Researcher: An aspartate sits at the end of a helix, just before a short acidic loop, on our target, a Rap1a immunity protein domain-containing protein from Rhizobium. The binder is a nanobody, and both chains are numbered sequentially, without an antibody scheme.

The target is: MFSKFIGNLIAVTLCAAPMMAQDLKSRSTYDDTPIVCAAYFRMLVRAYEDDGDQLGAKQYMERFNRSYTQGQANITSVGGTEEEAHKVTQRFIDIISEMAEKRQEPALKSLVAMCNRQFP

The starting nanobody is: QVQLQESGGGLVQAGGSLRLSCAASGSTISGYRMGWYRQAPGKQRELVAVIGNVRTKYADSVKGRFTISRDNAKNTVYLQMDSLRPEDTAVYYCNAEPKGFVSLEYWGQGTQVTVSS

This is the structural model for those sequences.
């Protein structure tokens, strides 16, 4: 059920999400890198919009669109829905936000580097 | 990780001016929301000014007297302080907040500003 990234995160960080992604619970593992990066890029779009930086926001929106399109396709290839893709994206936004609150800087640095490499 | 070093503090007479600088190293400031905070003895640290790539915001107590600016080519943020008052006396701290990660911020060591009457 859980992706490689989610499985690794759950093993390191206690996750109280027994009911999270219930529609994906019995499905094959999928590559969640694109949807993780979509979550990160969506957070950046919001940050640039809040600054009034429309050019920065557009740049990250394009990276969001590319990563989300692939992430949604990965989820649907194992029987998920568009609604589930949205919910999983929000879950990763929450996870990344918590990593920042706990100052998990090496993990955040790795995530940012991975996303910049895969979705330049 | 960004490292921040403040400079430009000192003793100045009321009504005078002072310019603080915050030199950043280890990362470019273009990916950060930069700010100045201050802390007077016995008081809590308070916001003075913040600057993103586009927007600025000032505390009401300094609006019209202080100007925050950034020079991305020099990787430096400035606080121009005009019409200084004794109540502006404080340690001034530079702050950097990476975009997207609002709770992950970095601080300089501070520079003392003393305004005499």
């Amino acid at each position: 059920m859980f992706s490689k990234f989610i499985g690794n995160l759950i093993a390191v960080t206690l996750c109280a999400a027994p009911m999270m992604a219930q529609d994906l619970k019995s499905r094959s593992t999928y590559d969640d890198t694109p949807i993780v990066c979509a979550a990160y890029f969506r957070m950046l779009v919001r940050a640039y919009e809040d600054d009034g930086d429309q050019l920065g926001a557009k740049q990250y929106m394009e990276r969001f669109n590319r990563s989300y399109t692939q992430g949604q396709a990965n989820i649907t290839s194992v029987g998920g829905t568009e609604e589930e893709a949205h919910k999983v994206t929000q879950r990763f936004i929450d996870i990344i936000s918590e990593m920042a609150e706990k100052r998990q800087e090496p993990a955040l640095k790795s995530l940012v580097a991975m996303c910049n490499r895969q979705f330049p | 990780q960004v490292q921040l070093q403040e400079s430009g503090g000192g003793l100045v007479q009321a009504g005078g001016s002072l310019r603080l600088s915050c030199a950043a190293s280890g990362s470019t400031i273009s990916g950060y929301r930069m700010g100045w905070y201050r802390q007077a003895p016995g008081k809590q640290r308070e916001l003075v000014a913040v600057i993103g790539n586009v927007r600025t915001k000032y505390a009401d107590s300094v609006k019209g007297r202080f100007t925050i600016s950034r020079d991305n080519a020099k990787n430096t943020v400035y606080l121009q302080m005009d019409s200084l008052r004794p109540e502006d006396t404080a340690v001034y701290y530079c702050n950097a907040e990476p975009k997207g990660f609002v709770s992950l911020e970095y601080w300089g060591q501070g520079t003392q500003v003393t305004v005499s009457s």

Modeller: All structures and outcomes here are computed, with no measured affinities behind them. That aspartate is the target's D51, which hydrogen-bonds to the binder's CDR2. From CDR3, F101 nestles among the target's Y40, M43, I96, A100, L108 and V112. Each round is compared with the reference, the best design so far.

Researcher: How should V54T+Y106N rank against the starting design?

Modeller: Far below it, with no reliable pose predicted. In the reference, CDR2's V54 lies against target D51, G52 and D53, while CDR3's Y106 touches and hydrogen-bonds to target E105. Smaller asparagine may not reach, but either replacement could be responsible.

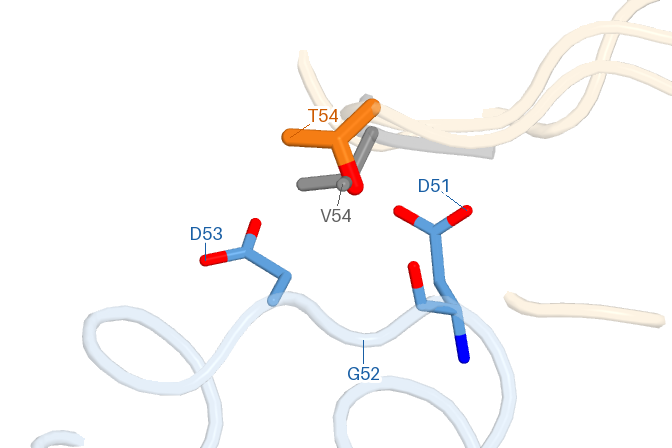
V54T on the earlier pose beside target D51, G52 and D53, with old side chain gray, new orange and target residues blue. Dashes in these pictures mark polar contacts in a single prediction; some don't hold up in repeat predictions, and the text doesn't count them.

Researcher: Does G52R+G100F outperform the reference?

Modeller: No, it is predicted to do far worse, and its placement is uncertain. The binder's G52 grazes target D51, and its G100 grazes target M43, L44 and A47. Large side chains may not fit where these glycines sit.

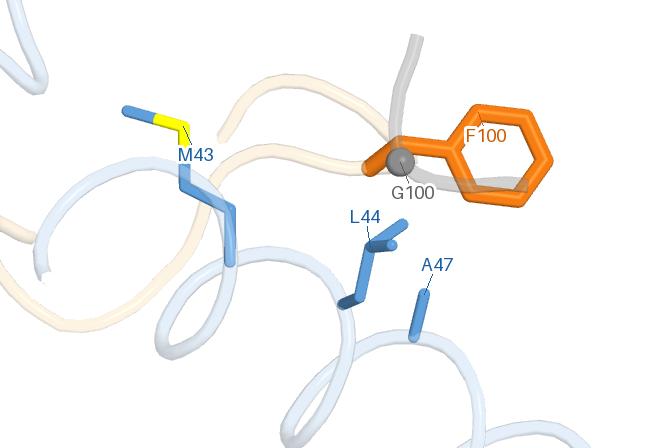
G100F with target M43, L44 and A47.

Researcher: Would G31S+K99F raise or lower binding?

Modeller: Raise it, most likely, so both replacements carry forward. CDR3's K99 touches target Y48 and forms a salt bridge with D51. Phenylalanine gives up that bridge but rests against A47, Y48 and D51, suggesting that nonpolar contact outweighs an exposed charge pair. Position 31, in CDR1, makes no lasting contact either way.

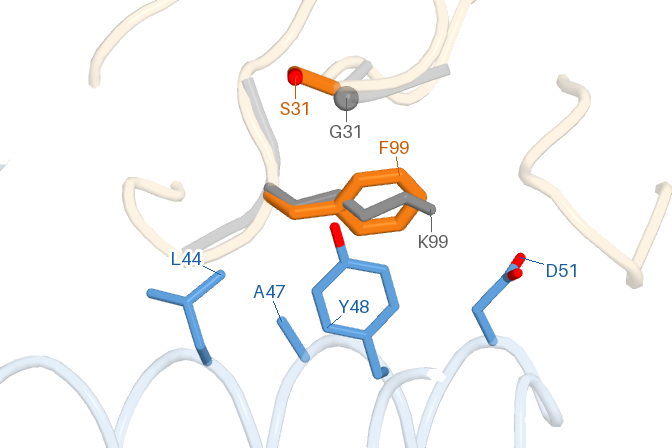
G31S+K99F with target L44, A47, Y48 and D51.

Researcher: Does T56I+V102Y lose or gain affinity?

Modeller: It gains predicted affinity and becomes the reference. Position 56 in CDR2 stays clear of the target, and CDR3's new Y102 only brushes target A47, which valine does not. So little contact hardly explains the gain.

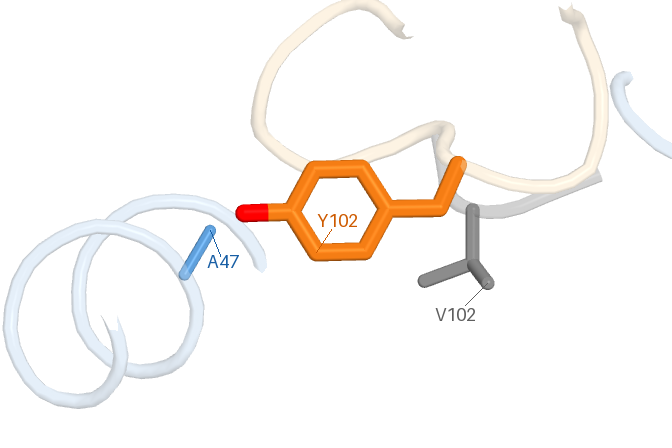
V102Y with target A47.

Researcher: Does F101Y+Y106F improve affinity?

Modeller: No, predicted affinity drops sharply, and no dependable pose emerges. One replacement adds a hydroxyl to the ring in the target's hydrophobic pocket; the other removes a hydroxyl from the binder's partner for target E105. Both could be costly.

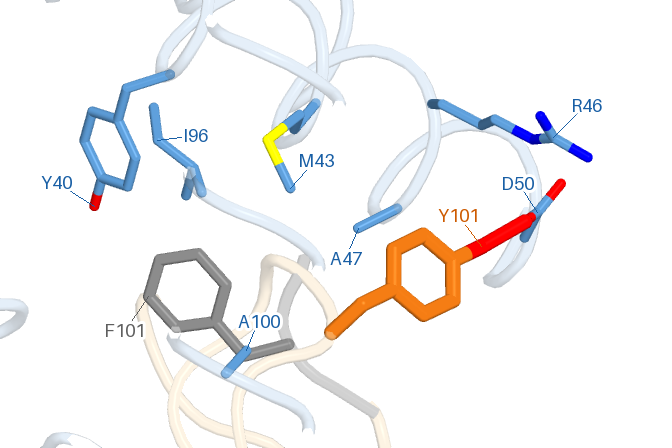
F101Y with target Y40, M43, I96 and A100.

Researcher: Where does E97R+G100P rank?

Modeller: Above the reference in the predictions, so both are kept. Where glycine only grazes the helix, P100 fits against target Y40, M43 and L44. Proline plausibly fills a small hollow and stiffens CDR3. Position 97 has no steady contact before or after, though its charge reversal may contribute.

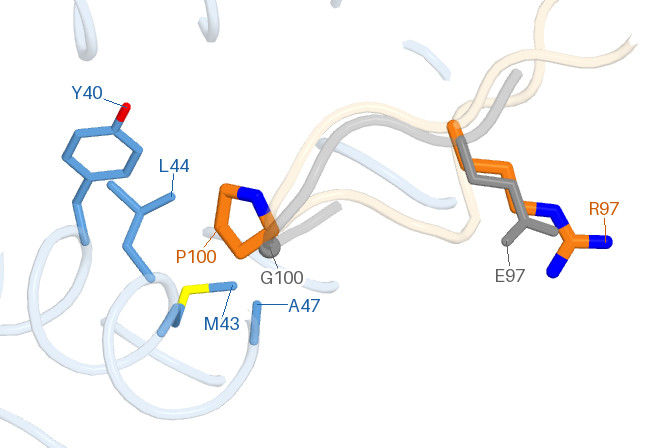
E97R+G100P with target Y40, M43, L44 and A47.

Researcher: Is F101Y+L104M a better binder than the reference?

Modeller: No, it is predicted to be much weaker. Y101 keeps part of the pocket but loses target Y40 and V112. CDR3's L104 lies on target R103 and E105, whereas methionine touches A100 instead, and the binder's S103 loses its hold on target E101. The hydroxyl may unseat the loop, although F101Y never appears alone.

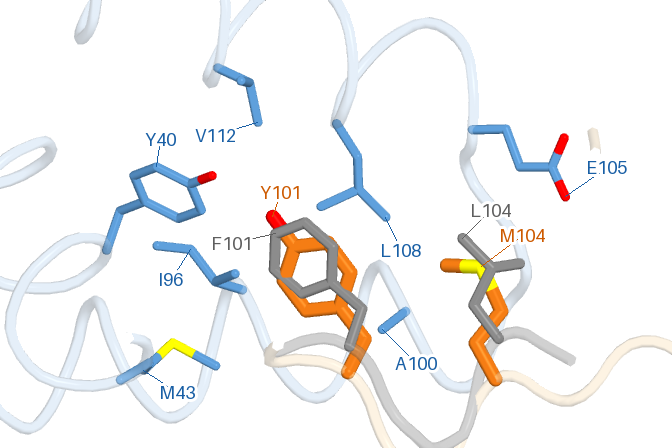
F101Y+L104M with target Y40, M43, A100, E105 and V112.

Researcher: Should F99K+Y102L strengthen or weaken binding?

Modeller: Weaken it, most likely. Lysine restores the salt bridge to target D51, and leucine loses the light touch on A47. CDR2's contacts shift: N53 loses its backbone hydrogen bond to D51, and V54 leaves target D53. The binder's R33 also pairs with D51, yet the added charge pairs apparently do not compensate.

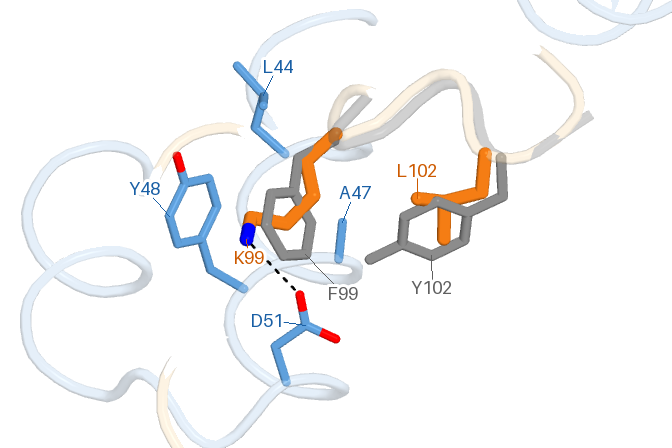
F99K+Y102L with target L44, A47, Y48 and D51.

Researcher: Is affinity gained or lost with F99R+S103R?

Modeller: Much is lost in the prediction, which finds no trustworthy pose. The ring against target Y48 goes, as does the small serine that hydrogen-bonds to the backbone of target E101. Arginines might seem suited to this acidic surface, but may be too long here.

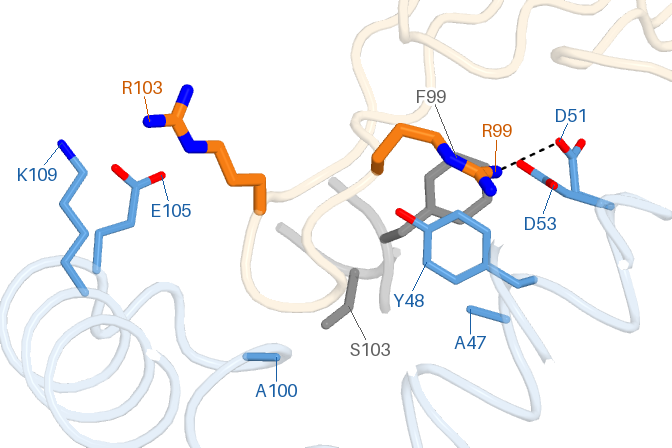
F99R+S103R with target Y48, D51, A100 and E105.

Researcher: Does N53I+V54K bring better affinity?

Modeller: No, predicted affinity falls steeply, with the pose unresolved. The binder's N53 hydrogen-bonds to target D51 and D53, and isoleucine has no polar side chain to offer. Lysine may also fit the target's loop less well than compact valine.

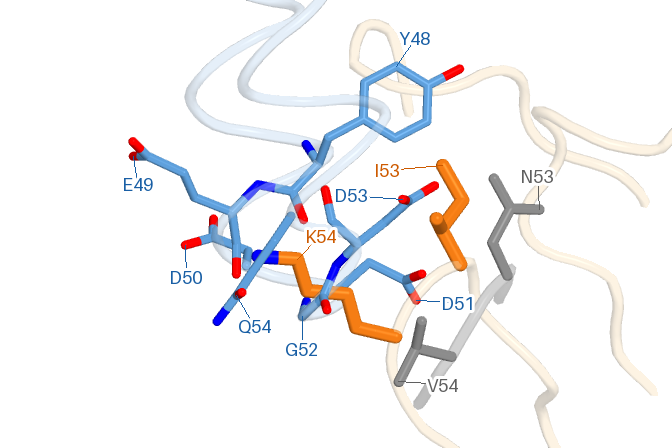
N53I+V54K on the earlier pose, with target D51, G52 and D53.

Researcher: How does F99H+L104V compare with the reference?

Modeller: It ranks far below in the predictions, without a convincing pose. Histidine offers target Y48 a smaller, more polar ring, and valine has less reach toward target R103 and E105. CDR3 may lose support on both sides of F101.

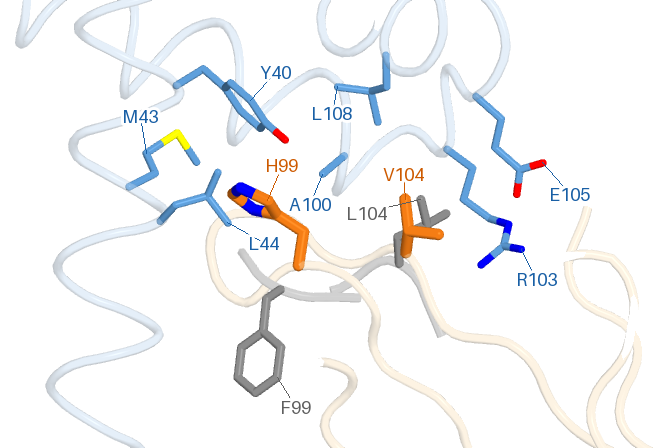
F99H+L104V on the earlier pose, with target L44, R103 and E105.

Researcher: Does N53S+F99K beat the reference?

Modeller: No, it is expected to fall far short. S53 still hydrogen-bonds to target D51 and D53, though it no longer nestles against D53. K99 touches target A47 and Y48 and bridges to D51. With polar bonds intact, poorer packing may matter, but the contacts hardly explain so large a loss.

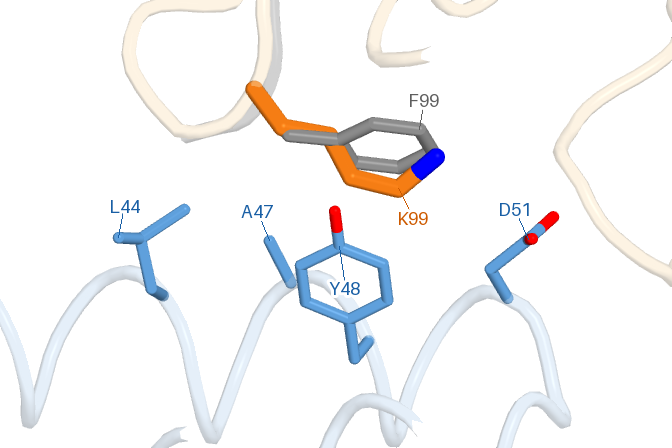
F99K with target L44, A47, Y48 and D51.

Researcher: Would binding rise or fall with S31K+P100W?

Modeller: Most likely fall a long way, and the model cannot place the binder reliably. S31 has no steady contact to lose, whereas P100 sits against target Y40, M43 and L44. As with phenylalanine earlier, a large ring probably overfills that space.

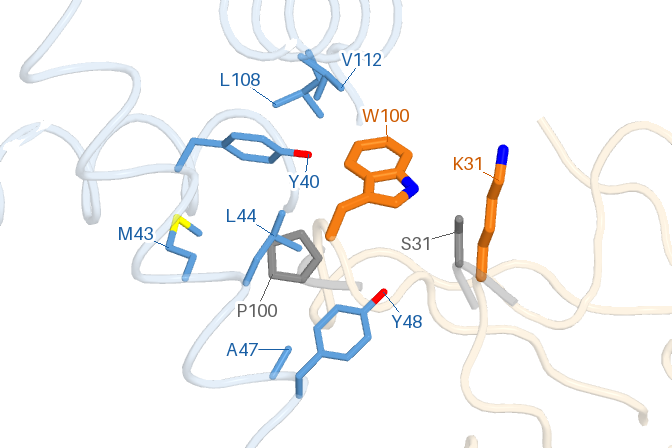
S31K+P100W with target Y40, M43 and L44.

Researcher: Does F99K+S103G gain or lose affinity?

Modeller: It loses heavily in the prediction. K99 lies along target A47, Y48 and D51, this time without a salt bridge. G103 merely skims target A100, giving up serine's contact and hydrogen bond with target E101. Glycine may loosen the loop as well.

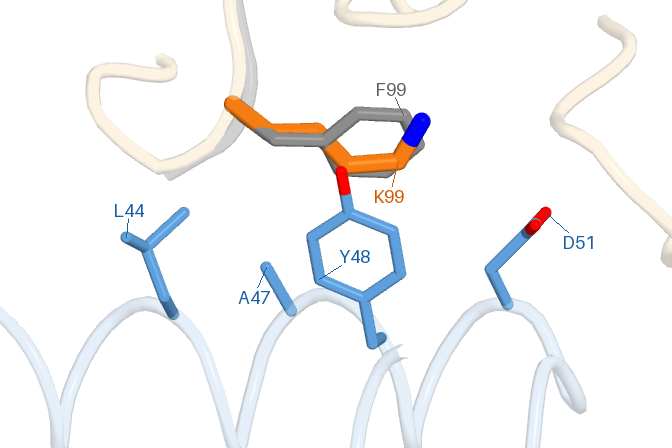
F99K with target L44, A47, Y48 and D51.

Researcher: Is affinity improved by Y102D+L104H?

Modeller: No, it is predicted to drop greatly, with no clear pose. Aspartate replaces the ring near target A47, bringing negative charge toward an acidic site. Histidine may match the nonpolar stems of target R103 and E105 less well than leucine.

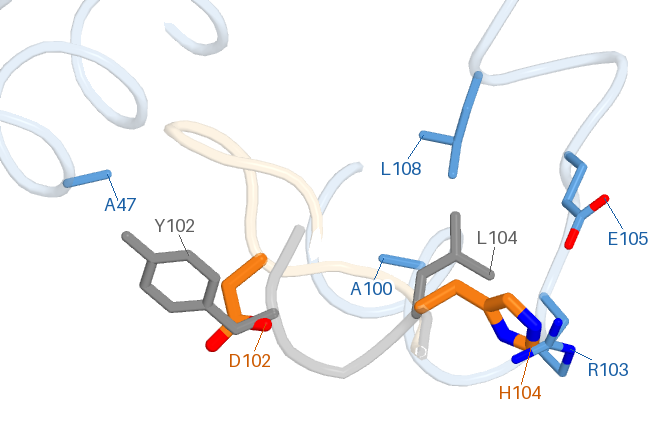
Y102D+L104H on the earlier pose, with target A47, R103 and E105.

Researcher: What rank should L104Y+Y106W take?

Modeller: Far below the reference, with the modelled pose in doubt. Both original side chains lean on target E105, and both replacements are larger. Crowding is plausible, as is loss of the tyrosine's hydrogen bond at position 106.

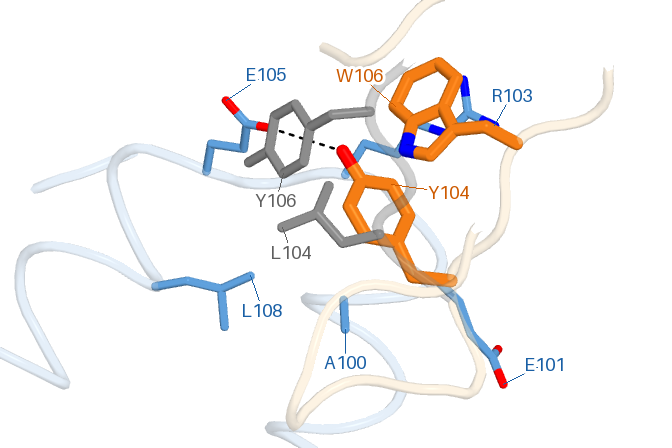
L104Y+Y106W with target R103, E105 and L108.

Researcher: Does V54P+F99M do better than the reference?

Modeller: No, far worse by prediction. Proline lacks a backbone NH, loses valine's hydrogen bond to target D51 and only skims D51 and G52. The binder's N53 lets go of target D53, and R55 loses a backbone bond to D51. M99 touches target A47 and Y48 instead of Y48 and D51, while the binder's R33 gains a salt bridge to D51.

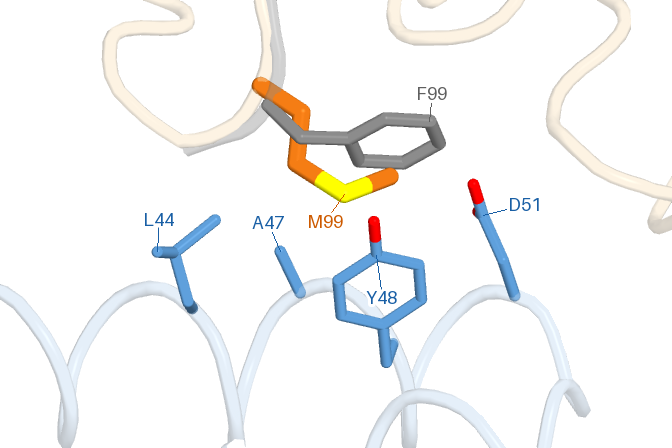
F99M with target L44, A47, Y48 and D51.

Researcher: Would R55Y+F99M raise or lower binding?

Modeller: Neither; predicted binding is about level, so the reference stays. In CDR2, Y55 keeps a backbone-to-backbone bond and packing with target D51, but loses arginine's other bonds to D50 and D51. M99 again touches A47 and Y48, and the R33 bridge reappears. Methionine seems tolerable, which points to V54P as the likelier cause of the previous loss.

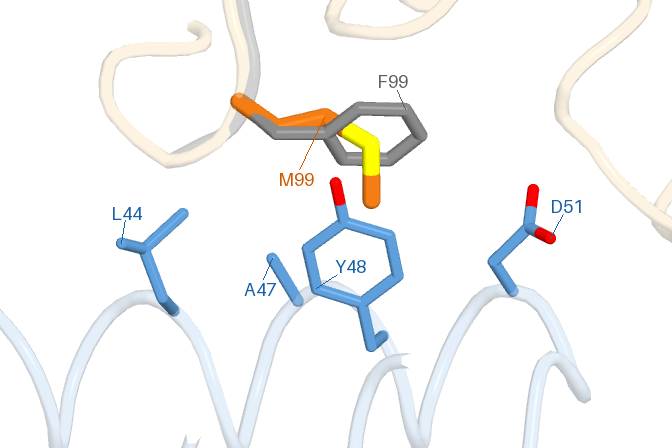
F99M with target L44, A47, Y48 and D51.

Researcher: Which design is best overall?

Modeller: The one from round six, carrying G31S+T56I+E97R+K99F+G100P+V102Y. It is predicted to bind far better than the start, with a confidently modelled interface.

Its sequence is: QVQLQESGGGLVQAGGSLRLSCAASGSTISSYRMGWYRQAPGKQRELVAVIGNVRIKYADSVKGRFTISRDNAKNTVYLQMDSLRPEDTAVYYCNARPFPFYSLEYWGQGTQVTVSS

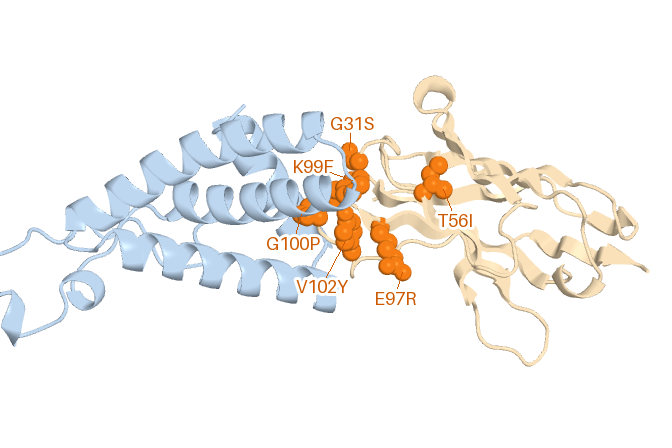
The final complex, target pale blue and binder pale orange, with side chains that differ from the start as orange spheres.

Researcher: What does this target want from a binder?

Modeller: The predictions favor a nonpolar stretch of CDR3: phenylalanine or perhaps methionine at 99 against target Y48, compact proline at 100 against Y40, M43 and L44, and phenylalanine at 101 in the pocket. Beside it, they favor S103 bonding to the backbone of target E101, L104 on target R103 and E105, and Y106 bonding to target E105. In CDR2, they favor N53 and V54, with backbone hydrogen bonds gripping target D51; position 55 looks more forgiving.

They disfavor positive charge at 99, large rings at 100, a hydroxyl at 101, proline at 54 and every replacement tried at 103, 104 and 106. Since all replacements come in pairs, each single-position preference remains an inference.